Antibody recognition of an Imm1 family immunity protein

The target is an Imm1 family immunity protein from Prauserella, or possibly one domain of it.

Target sequence: MVALDAWYDHDGPTRVTTAAELDAVLDTVAAMSGPTLVAFNAADDPASAGLLNVGLDAERGVGVVHHAGRGRGYFSLGEASNVDTMLYYYMGSDTEFPPQSEIPVADVRRAAHEYFVNGALPASVIRWQRDERSTV

The starting binder is an antibody Fv: VH: QVQLVQSGAEVKKPGASVKVSCKASGYRLRDYHNGWFRQAPGQGLEWIGDIHPLTQLRNYNEIFKGKATMTADTSTNTAYMELSSLRSEDTAVYYCSRQALGGKFIYWGQGTLVTVSS VL: DIQMTQRPDSLSASVGDRVTMSCKSSQSLFSKRDNRNVLTWYQQKPGQPPKLLIYWASTRESGVPDRFSGSGSGTDFTFTISSLQPEDIATYYCQNTLYLPETFGQGTKVEIK

Predicted complex (target, then binder):
Amino acid sequence: MVALDAWYDHDGPTRVTTAAELDAVLDTVAAMSGPTLVAFNAADDPASAGLLNVGLDAERGVGVVHHAGRGRGYFSLGEASNVDTMLYYYMGSDTEFPPQSEIPVADVRRAAHEYFVNGALPASVIRWQRDERSTV
Amino acid sequence: QVQLVQSGAEVKKPGASVKVSCKASGYRLRDYHNGWFRQAPGQGLEWIGDIHPLTQLRNYNEIFKGKATMTADTSTNTAYMELSSLRSEDTAVYYCSRQALGGKFIYWGQGTLVTVSS
Amino acid sequence: DIQMTQRPDSLSASVGDRVTMSCKSSQSLFSKRDNRNVLTWYQQKPGQPPKLLIYWASTRESGVPDRFSGSGSGTDFTFTISSLQPEDIATYYCQNTLYLPETFGQGTKVEIK
Repeated sequence: MVALDAWYDHDGPTRVTTAAELDAVLDTVAAMSGPTLVAFNAADDPASAGLLNVGLDAERGVGVVHHAGRGRGYFSLGEASNVDTMLYYYMGSDTEFPPQSEIPVADVRRAAHEYFVNGALPASVIRWQRDERSTV
Repeated sequence: QVQLVQSGAEVKKPGASVKVSCKASGYRLRDYHNGWFRQAPGQGLEWIGDIHPLTQLRNYNEIFKGKATMTADTSTNTAYMELSSLRSEDTAVYYCSRQALGGKFIYWGQGTLVTVSS
Repeated sequence: DIQMTQRPDSLSASVGDRVTMSCKSSQSLFSKRDNRNVLTWYQQKPGQPPKLLIYWASTRESGVPDRFSGSGSGTDFTFTISSLQPEDIATYYCQNTLYLPETFGQGTKVEIK
């Protein structure tokens, strides 16, 4: 378990130290209007786990995941037939996610919990595509 | 209180690169989207893209993909935009701005003139 | 991409005149999330960065004089200066930030006779 900071509004961060607190943050973001992001980092050493960005669209039952660390970025990889870019709101502006990045919300939530447990890129529950736009 | 101070004017030859800096004060850069714009002489404003320093997510206008690279250094509270393979039509004033709720750009840097001439 | 068309390209008016300009978008700028028309108006004087005057089509930014106003919805927007002042000489831009890429109108240049 890694203590996390969660960033989803200008009043943050919200500290996460338990699985129940993680679920509460995810539920709060899912209840927001439209597709919305929350950003997570390790509270005590922000670079140690990389950054995990989680997008949730409760109405459509999907979301997205992005991880950035060690000079590399990755987006979640979902259904090959999805050819549209998707917009997820973060702190006053939309953020564009690439085609095929949306996955079932259950997998998004499992990836967030894996990141919380291990403090690293979640690798067991979702497939990844490289973020070709990231730089270090 | 809130200020964005950009690096000074640059004169470059075609094919070169330039990196424009945008140092924020009065707020934490990591809390807001940072937008980049250009304005060619006598012309209107163009959106290049934006970056959020905390999430490291980026949006690029398609016409600037491969041309512009946006980065941010939260430890120095500074955003950067690098332009590669400069051409004479890249001659413009380049602005950074902090994005607020609803796509508002209230705070702007003073602008950086980049001149590309042979 | 959303095209933003401003009219007129330029205008000349006397101090005290009412000045009106339009901005048309190629698609509706109404946001369900914000329950607002997401359209921003800027003033830009030569050699200066843009200054935000109006956001959400009709909401005046803090500290902006009340002679500046915006109206409209969907695809048709209007910016008005109720009584033109000498310091209002500038180019005025409308901006789409609802859809990516963000786009500006070509600007309306306002001059004093």

Numbering runs sequentially along each chain shown and follows no antibody convention. The site on the target consists mostly of strand residues, among them W7, L37, L51, N53, Y89, Y90 and S93 to E96, with some loop residues alongside. Every outcome here is a prediction drawn from computed structures of the complex, and nothing has been measured. Each trial mutates the working design, meaning the best design so far, and is compared with it.

1. Two heavy-chain mutations come together: Y to R at position 32, in CDR-H1, and R to H at position 58, in CDR-H2. Y32 has no steady target contact, and R58 only grazes target R133, S134 and T135. The modelled interaction gets much weaker, and both mutations are dropped. The variant cannot be placed reliably, and the sparse original contacts neither explain the loss nor assign it to either change.

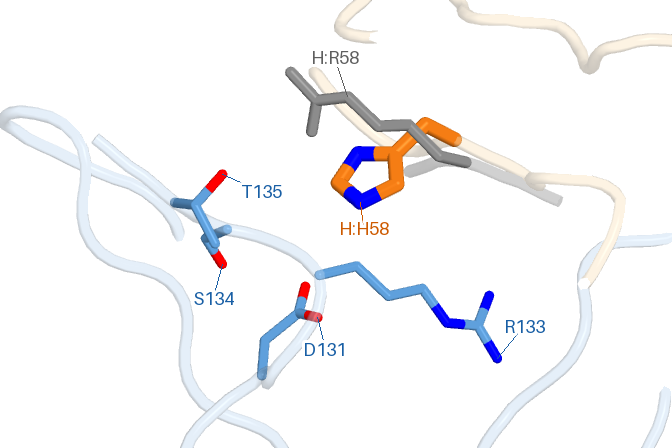
R to H at heavy-chain position 58, with the old side chain gray, the new one orange, and target D131, R133, S134 and T135 blue. The close-ups each come from a single predicted structure, whose polar contacts are dashed; some don't hold up in repeat predictions, and the text doesn't count them.

2. The mutation is N to Y at heavy-chain position 59, where asparagine hydrogen-bonds to the backbone of target D94 and E96. It is predicted to diminish binding, so asparagine stays. The new pose is uncertain, but a bulky ring probably cannot reproduce the bonds that a compact amide makes with a strand backbone.

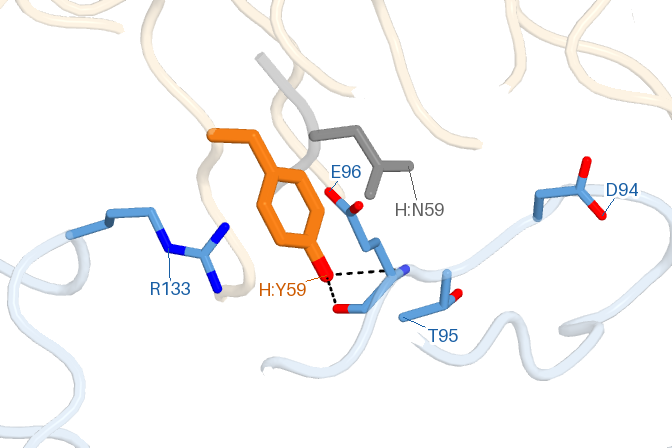
N to Y at heavy-chain position 59, beside target D94, T95, E96 and R133.

3. This trial changes Y to L at heavy-chain position 32, where tyrosine makes no lasting contact with the target. The predicted effect is negative, and tyrosine is retained. No dependable pose emerges and the contacts offer no explanation, although the ring might support the antibody's own loops.

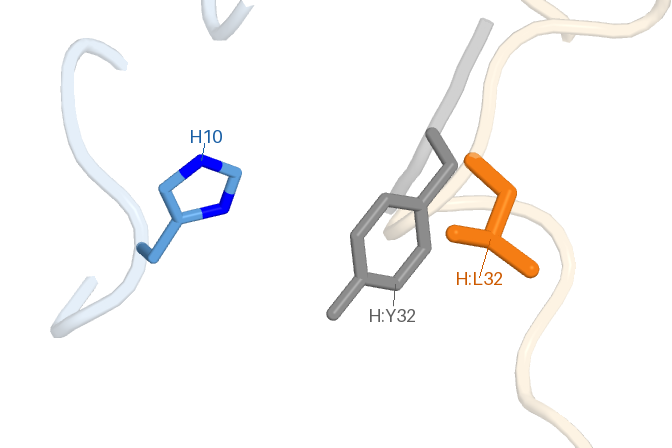
Y to L at heavy-chain position 32, with target H10.

4. The mutation L to Q at heavy-chain position 57 replaces a CDR-H2 leucine that lies against target N53, H66, F75, T95 and F97. It is predicted to be strongly deleterious and is discarded. Glutamine's contacts cannot be established, but its polar amide is likely a poor match for this partly aromatic patch.

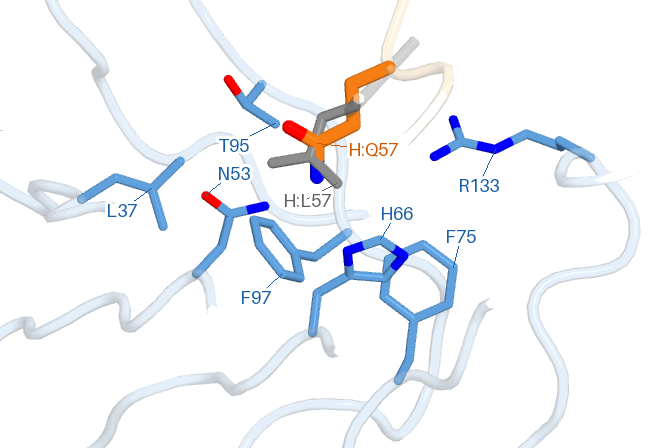
L to Q at heavy-chain position 57, among target residues including N53, H66, F75 and F97.

5. The same leucine, touching the same patch, is exchanged for its isomer: L to I at heavy-chain position 57. The modelled interaction gets weaker, and leucine remains. The variant has no trustworthy pose. Since isoleucine preserves size and hydrophobicity while branching nearer the backbone, shape appears to matter here.

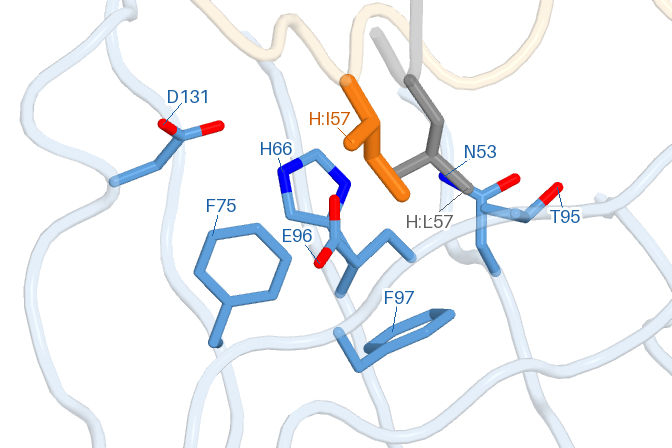
L to I at heavy-chain position 57, with target N53, H66, F75, T95 and F97.

6. With L to Y at heavy-chain position 57, an aromatic ring replaces the leucine next to target F75 and F97. The predicted effect is strongly negative, leaving the working design unchanged. No reliable geometry is available, but tyrosine may be too large and rigid for the space, whatever the attraction between aromatic rings.

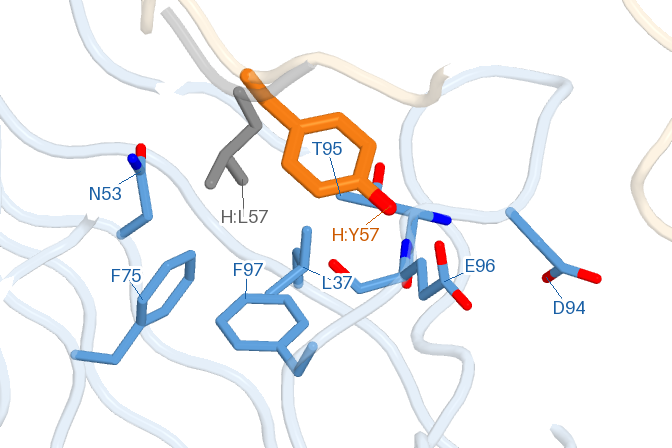
L to Y at heavy-chain position 57, laid onto the earlier design's pose, with target L37, N53, F75, T95 and F97.

7. The mutation is G to V at heavy-chain position 102, a CDR-H3 glycine with no consistent target contact. It is predicted to be roughly neutral and is not carried forward. Valine touches target G92, their backbones share a hydrogen bond, and light-chain L100 gains contact with target L87. These additions bring no clear advantage, perhaps because the loop accommodates valine less comfortably than glycine.

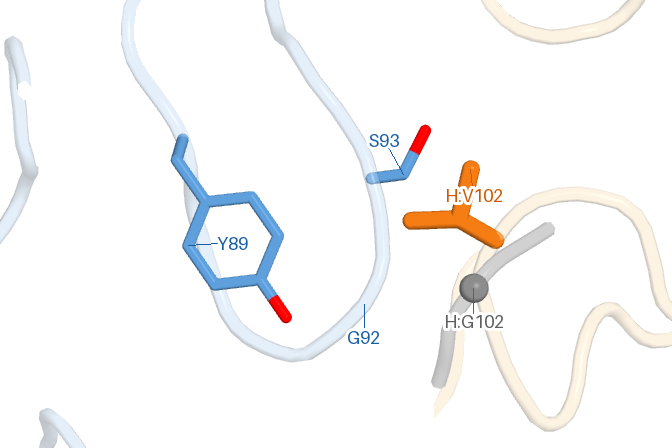
G to V at heavy-chain position 102, near target Y89, G92 and S93.

8. In CDR-L1, R to F at light-chain position 33 replaces an arginine resting against target Y89. The mutation is predicted to diminish binding sharply, and arginine is kept. Where phenylalanine would sit is unclear. Arginine's reach, charge and ability to donate hydrogen bonds may matter here, and a phenyl ring cannot replace them.

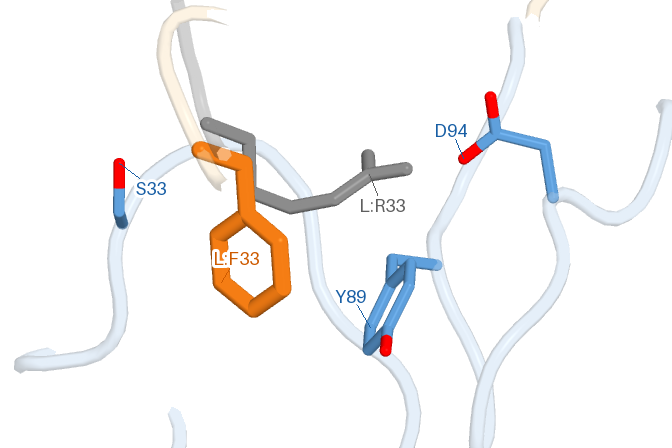
R to F at light-chain position 33, laid onto the earlier design's pose, with target S33, Y89 and D94.

9. This trial changes Q to K at heavy-chain position 99, in CDR-H3, where glutamine only brushes target G92 and S93. The modelled interaction gets much stronger, and the variant becomes the working design. Lysine lies against target S93 and hydrogen-bonds to it, while heavy-chain H33 trades its bond to the target Y90 backbone for packing against that residue. The longer side chain probably turns a marginal approach into a well-placed polar contact.

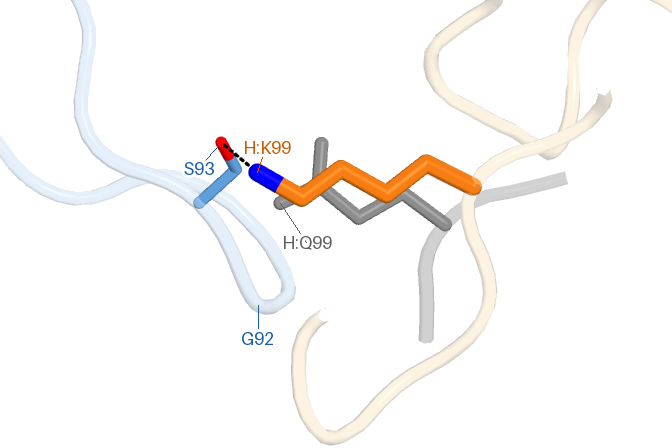
Q to K at heavy-chain position 99, with target G92 and S93.

10. The heavy-chain mutations are T to I at position 55 and L to K at position 57. T55 touches target N53 and Y90 and hydrogen-bonds through its backbone to N53, while L57 covers the patch around target F75 and F97. The pair is predicted to be highly deleterious, and neither is kept. No clear pose results. Burying a charge at position 57 or crowding position 55 could be responsible, but the trial cannot separate them.

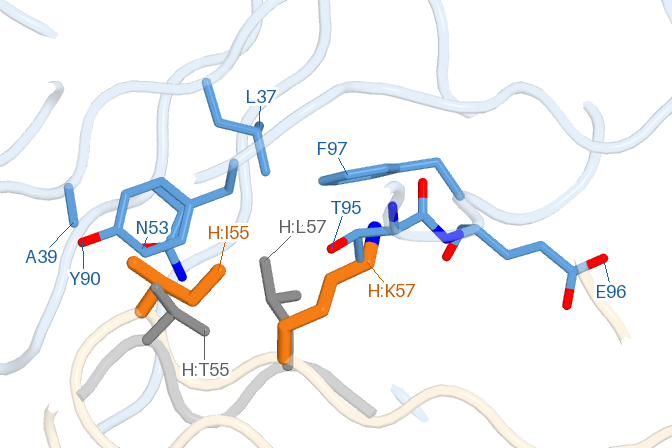
T to I at heavy-chain position 55 and L to K at 57, laid onto the earlier design's pose, with target L37, N53, Y90, T95 and F97.

11. The mutation T to A at heavy-chain position 55 shortens the side chain that meets target N53 and Y90. It is predicted to boost binding and joins the working design. Alanine keeps the backbone hydrogen bond to N53 and the contact with Y90, though it no longer packs against N53. Heavy-chain L57 shifts its contacts from target N53 and H66 to L37 and Y90. A smaller residue plausibly lets the loop settle more comfortably onto the strands.

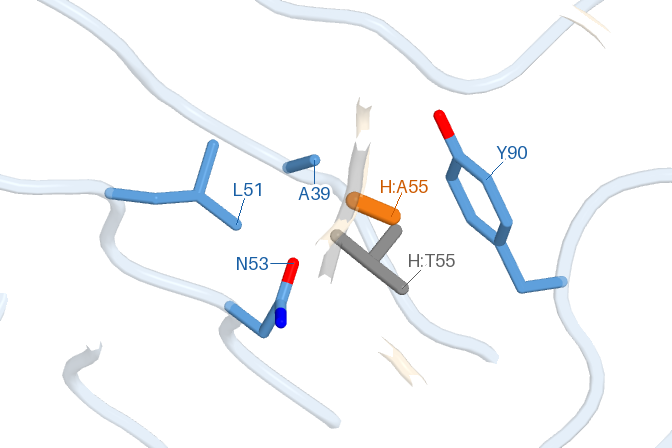
T to A at heavy-chain position 55, among target A39, L51, N53 and Y90.

12. This trial combines L to T at heavy-chain position 57 with N to W at heavy-chain position 59. The leucine now contacts target L37, Y90 and T95, and the asparagine bonds to the backbone of target D94 and E96. The modelled interaction gets far weaker, so both original residues stay. The variant's placement is unresolved. Reduced nonpolar packing and lost hydrogen bonds would both fit the earlier trials, but their shares are unknown.

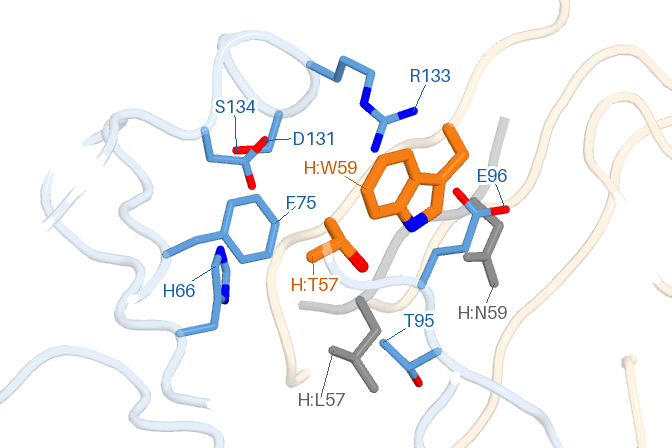
L to T at heavy-chain position 57 and N to W at 59, with target H66, F75, T95, E96 and R133.

13. The mutation is H to T at heavy-chain position 33, a CDR-H1 histidine that hydrogen-bonds to the backbone of target Y90 and leans on S93. The predicted effect is large and negative, and histidine is retained. Although no firm pose shows it, threonine is probably too short to supply the same contacts.

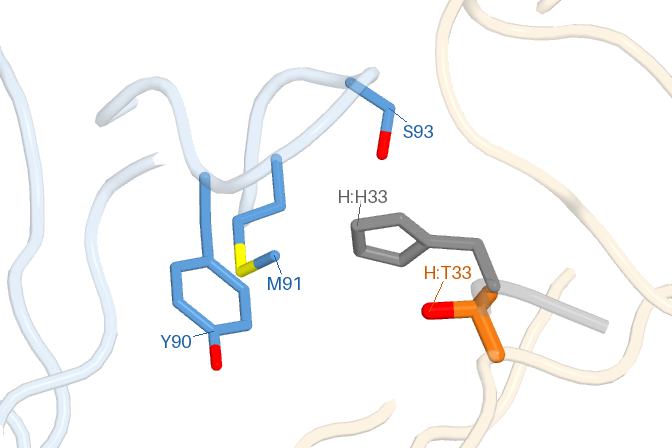
H to T at heavy-chain position 33, beside target Y90, M91 and S93.

14. A to S at heavy-chain position 55 adds a hydroxyl to the residue that touches target Y90 and bonds through its backbone to N53. The mutation is predicted to be deleterious, and alanine stays. Serine keeps both contacts, but heavy-chain L57 leaves target L37 and Y90 and returns to N53, H66 and F97. This resembles the arrangement with threonine, suggesting that a hydroxyl here seats the loop less favorably.

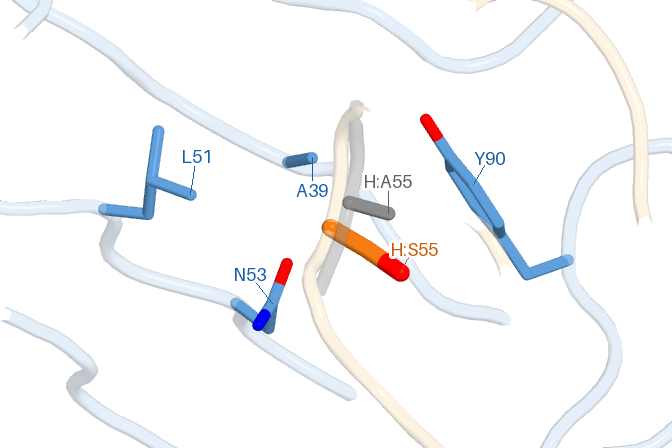
A to S at heavy-chain position 55, with target A39, L51, N53 and Y90.

15. Each chain takes a mutation: L to F at heavy-chain position 54 and D to F at light-chain position 34. The leucine touches target W7, while the aspartate has no steady partner on the target. Together they are predicted to be beneficial, and both enter the working design. Heavy-chain F54 reaches target N41 and L51 as well as W7, and light-chain F34 meets target Y89. Broader packing around the target's aromatic residues is the likely reason, though neither mutation can be credited alone.

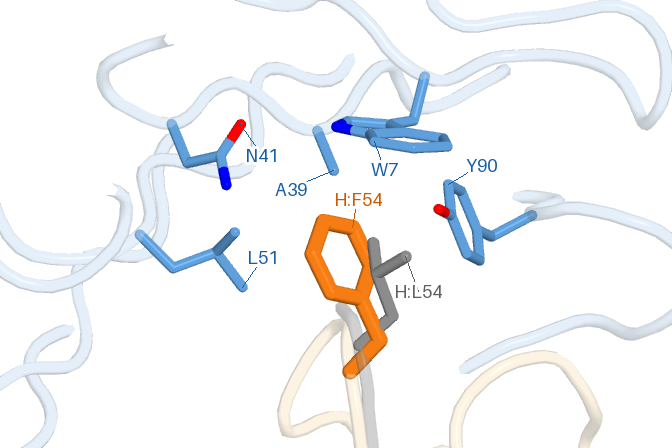
L to F at heavy-chain position 54, among target W7, A39, N41, L51 and Y90.

16. The mutation is A to V at heavy-chain position 55, where alanine contacts target Y90 and its backbone bonds to N53. It is predicted to diminish binding greatly and is rejected. Valine preserves those contacts, but heavy-chain L57 loses target L37 and Y90 and picks up H66. The branched side chain may crowd the loop out of position, so being nonpolar seems insufficient without also being small.

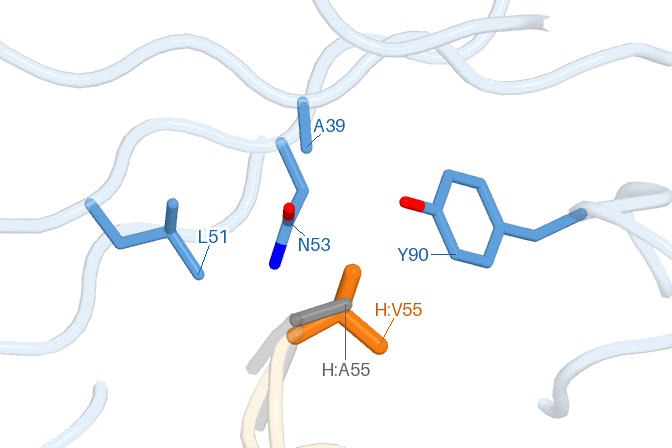
A to V at heavy-chain position 55, near target A39, L51, N53 and Y90.

The best design overall carries heavy-chain F54, A55 and K99 with light-chain F34. Its predicted binding is far stronger than that of the starting antibody, and its interface is modelled with confidence.

Final sequence: VH: QVQLVQSGAEVKKPGASVKVSCKASGYRLRDYHNGWFRQAPGQGLEWIGDIHPFAQLRNYNEIFKGKATMTADTSTNTAYMELSSLRSEDTAVYYCSRKALGGKFIYWGQGTLVTVSS VL: DIQMTQRPDSLSASVGDRVTMSCKSSQSLFSKRFNRNVLTWYQQKPGQPPKLLIYWASTRESGVPDRFSGSGSGTDFTFTISSLQPEDIATYYCQNTLYLPETFGQGTKVEIK

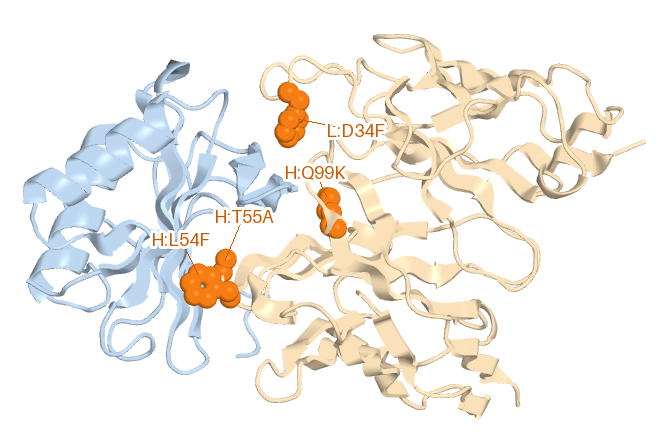
The whole final complex, with the target pale blue, the binder pale orange and the side chains that differ from the start as orange spheres.

Against this target, the predictions favor a closely fitted CDR-H2. Heavy-chain position 55 does best with small, nonpolar alanine, which joins heavy-chain H52 against target Y90. Heavy-chain position 57 prefers leucine, lying on target L37, Y90 and T95. Around this core, the favored polar side chains have the reach for particular hydrogen bonds: heavy-chain H33 to the target Y90 backbone, heavy-chain N59 to the backbone of target D94 and E96, and heavy-chain K99 to target S93. Light-chain R33 rests on target Y89 and, in the final model, also bonds to target S33, P35 and T36. Phenylalanines at heavy-chain position 54 and light-chain position 34, tested only as a pair, are favored beside target W7 and Y89.

The predictions argue against hydroxyls or branching at heavy-chain position 55, and against polar, aromatic or differently branched replacements for heavy-chain L57. They also disfavor rings in place of heavy-chain N59 or light-chain R33, a shorter residue for heavy-chain H33, and replacing heavy-chain Y32 merely because it lacks a steady contact with the target.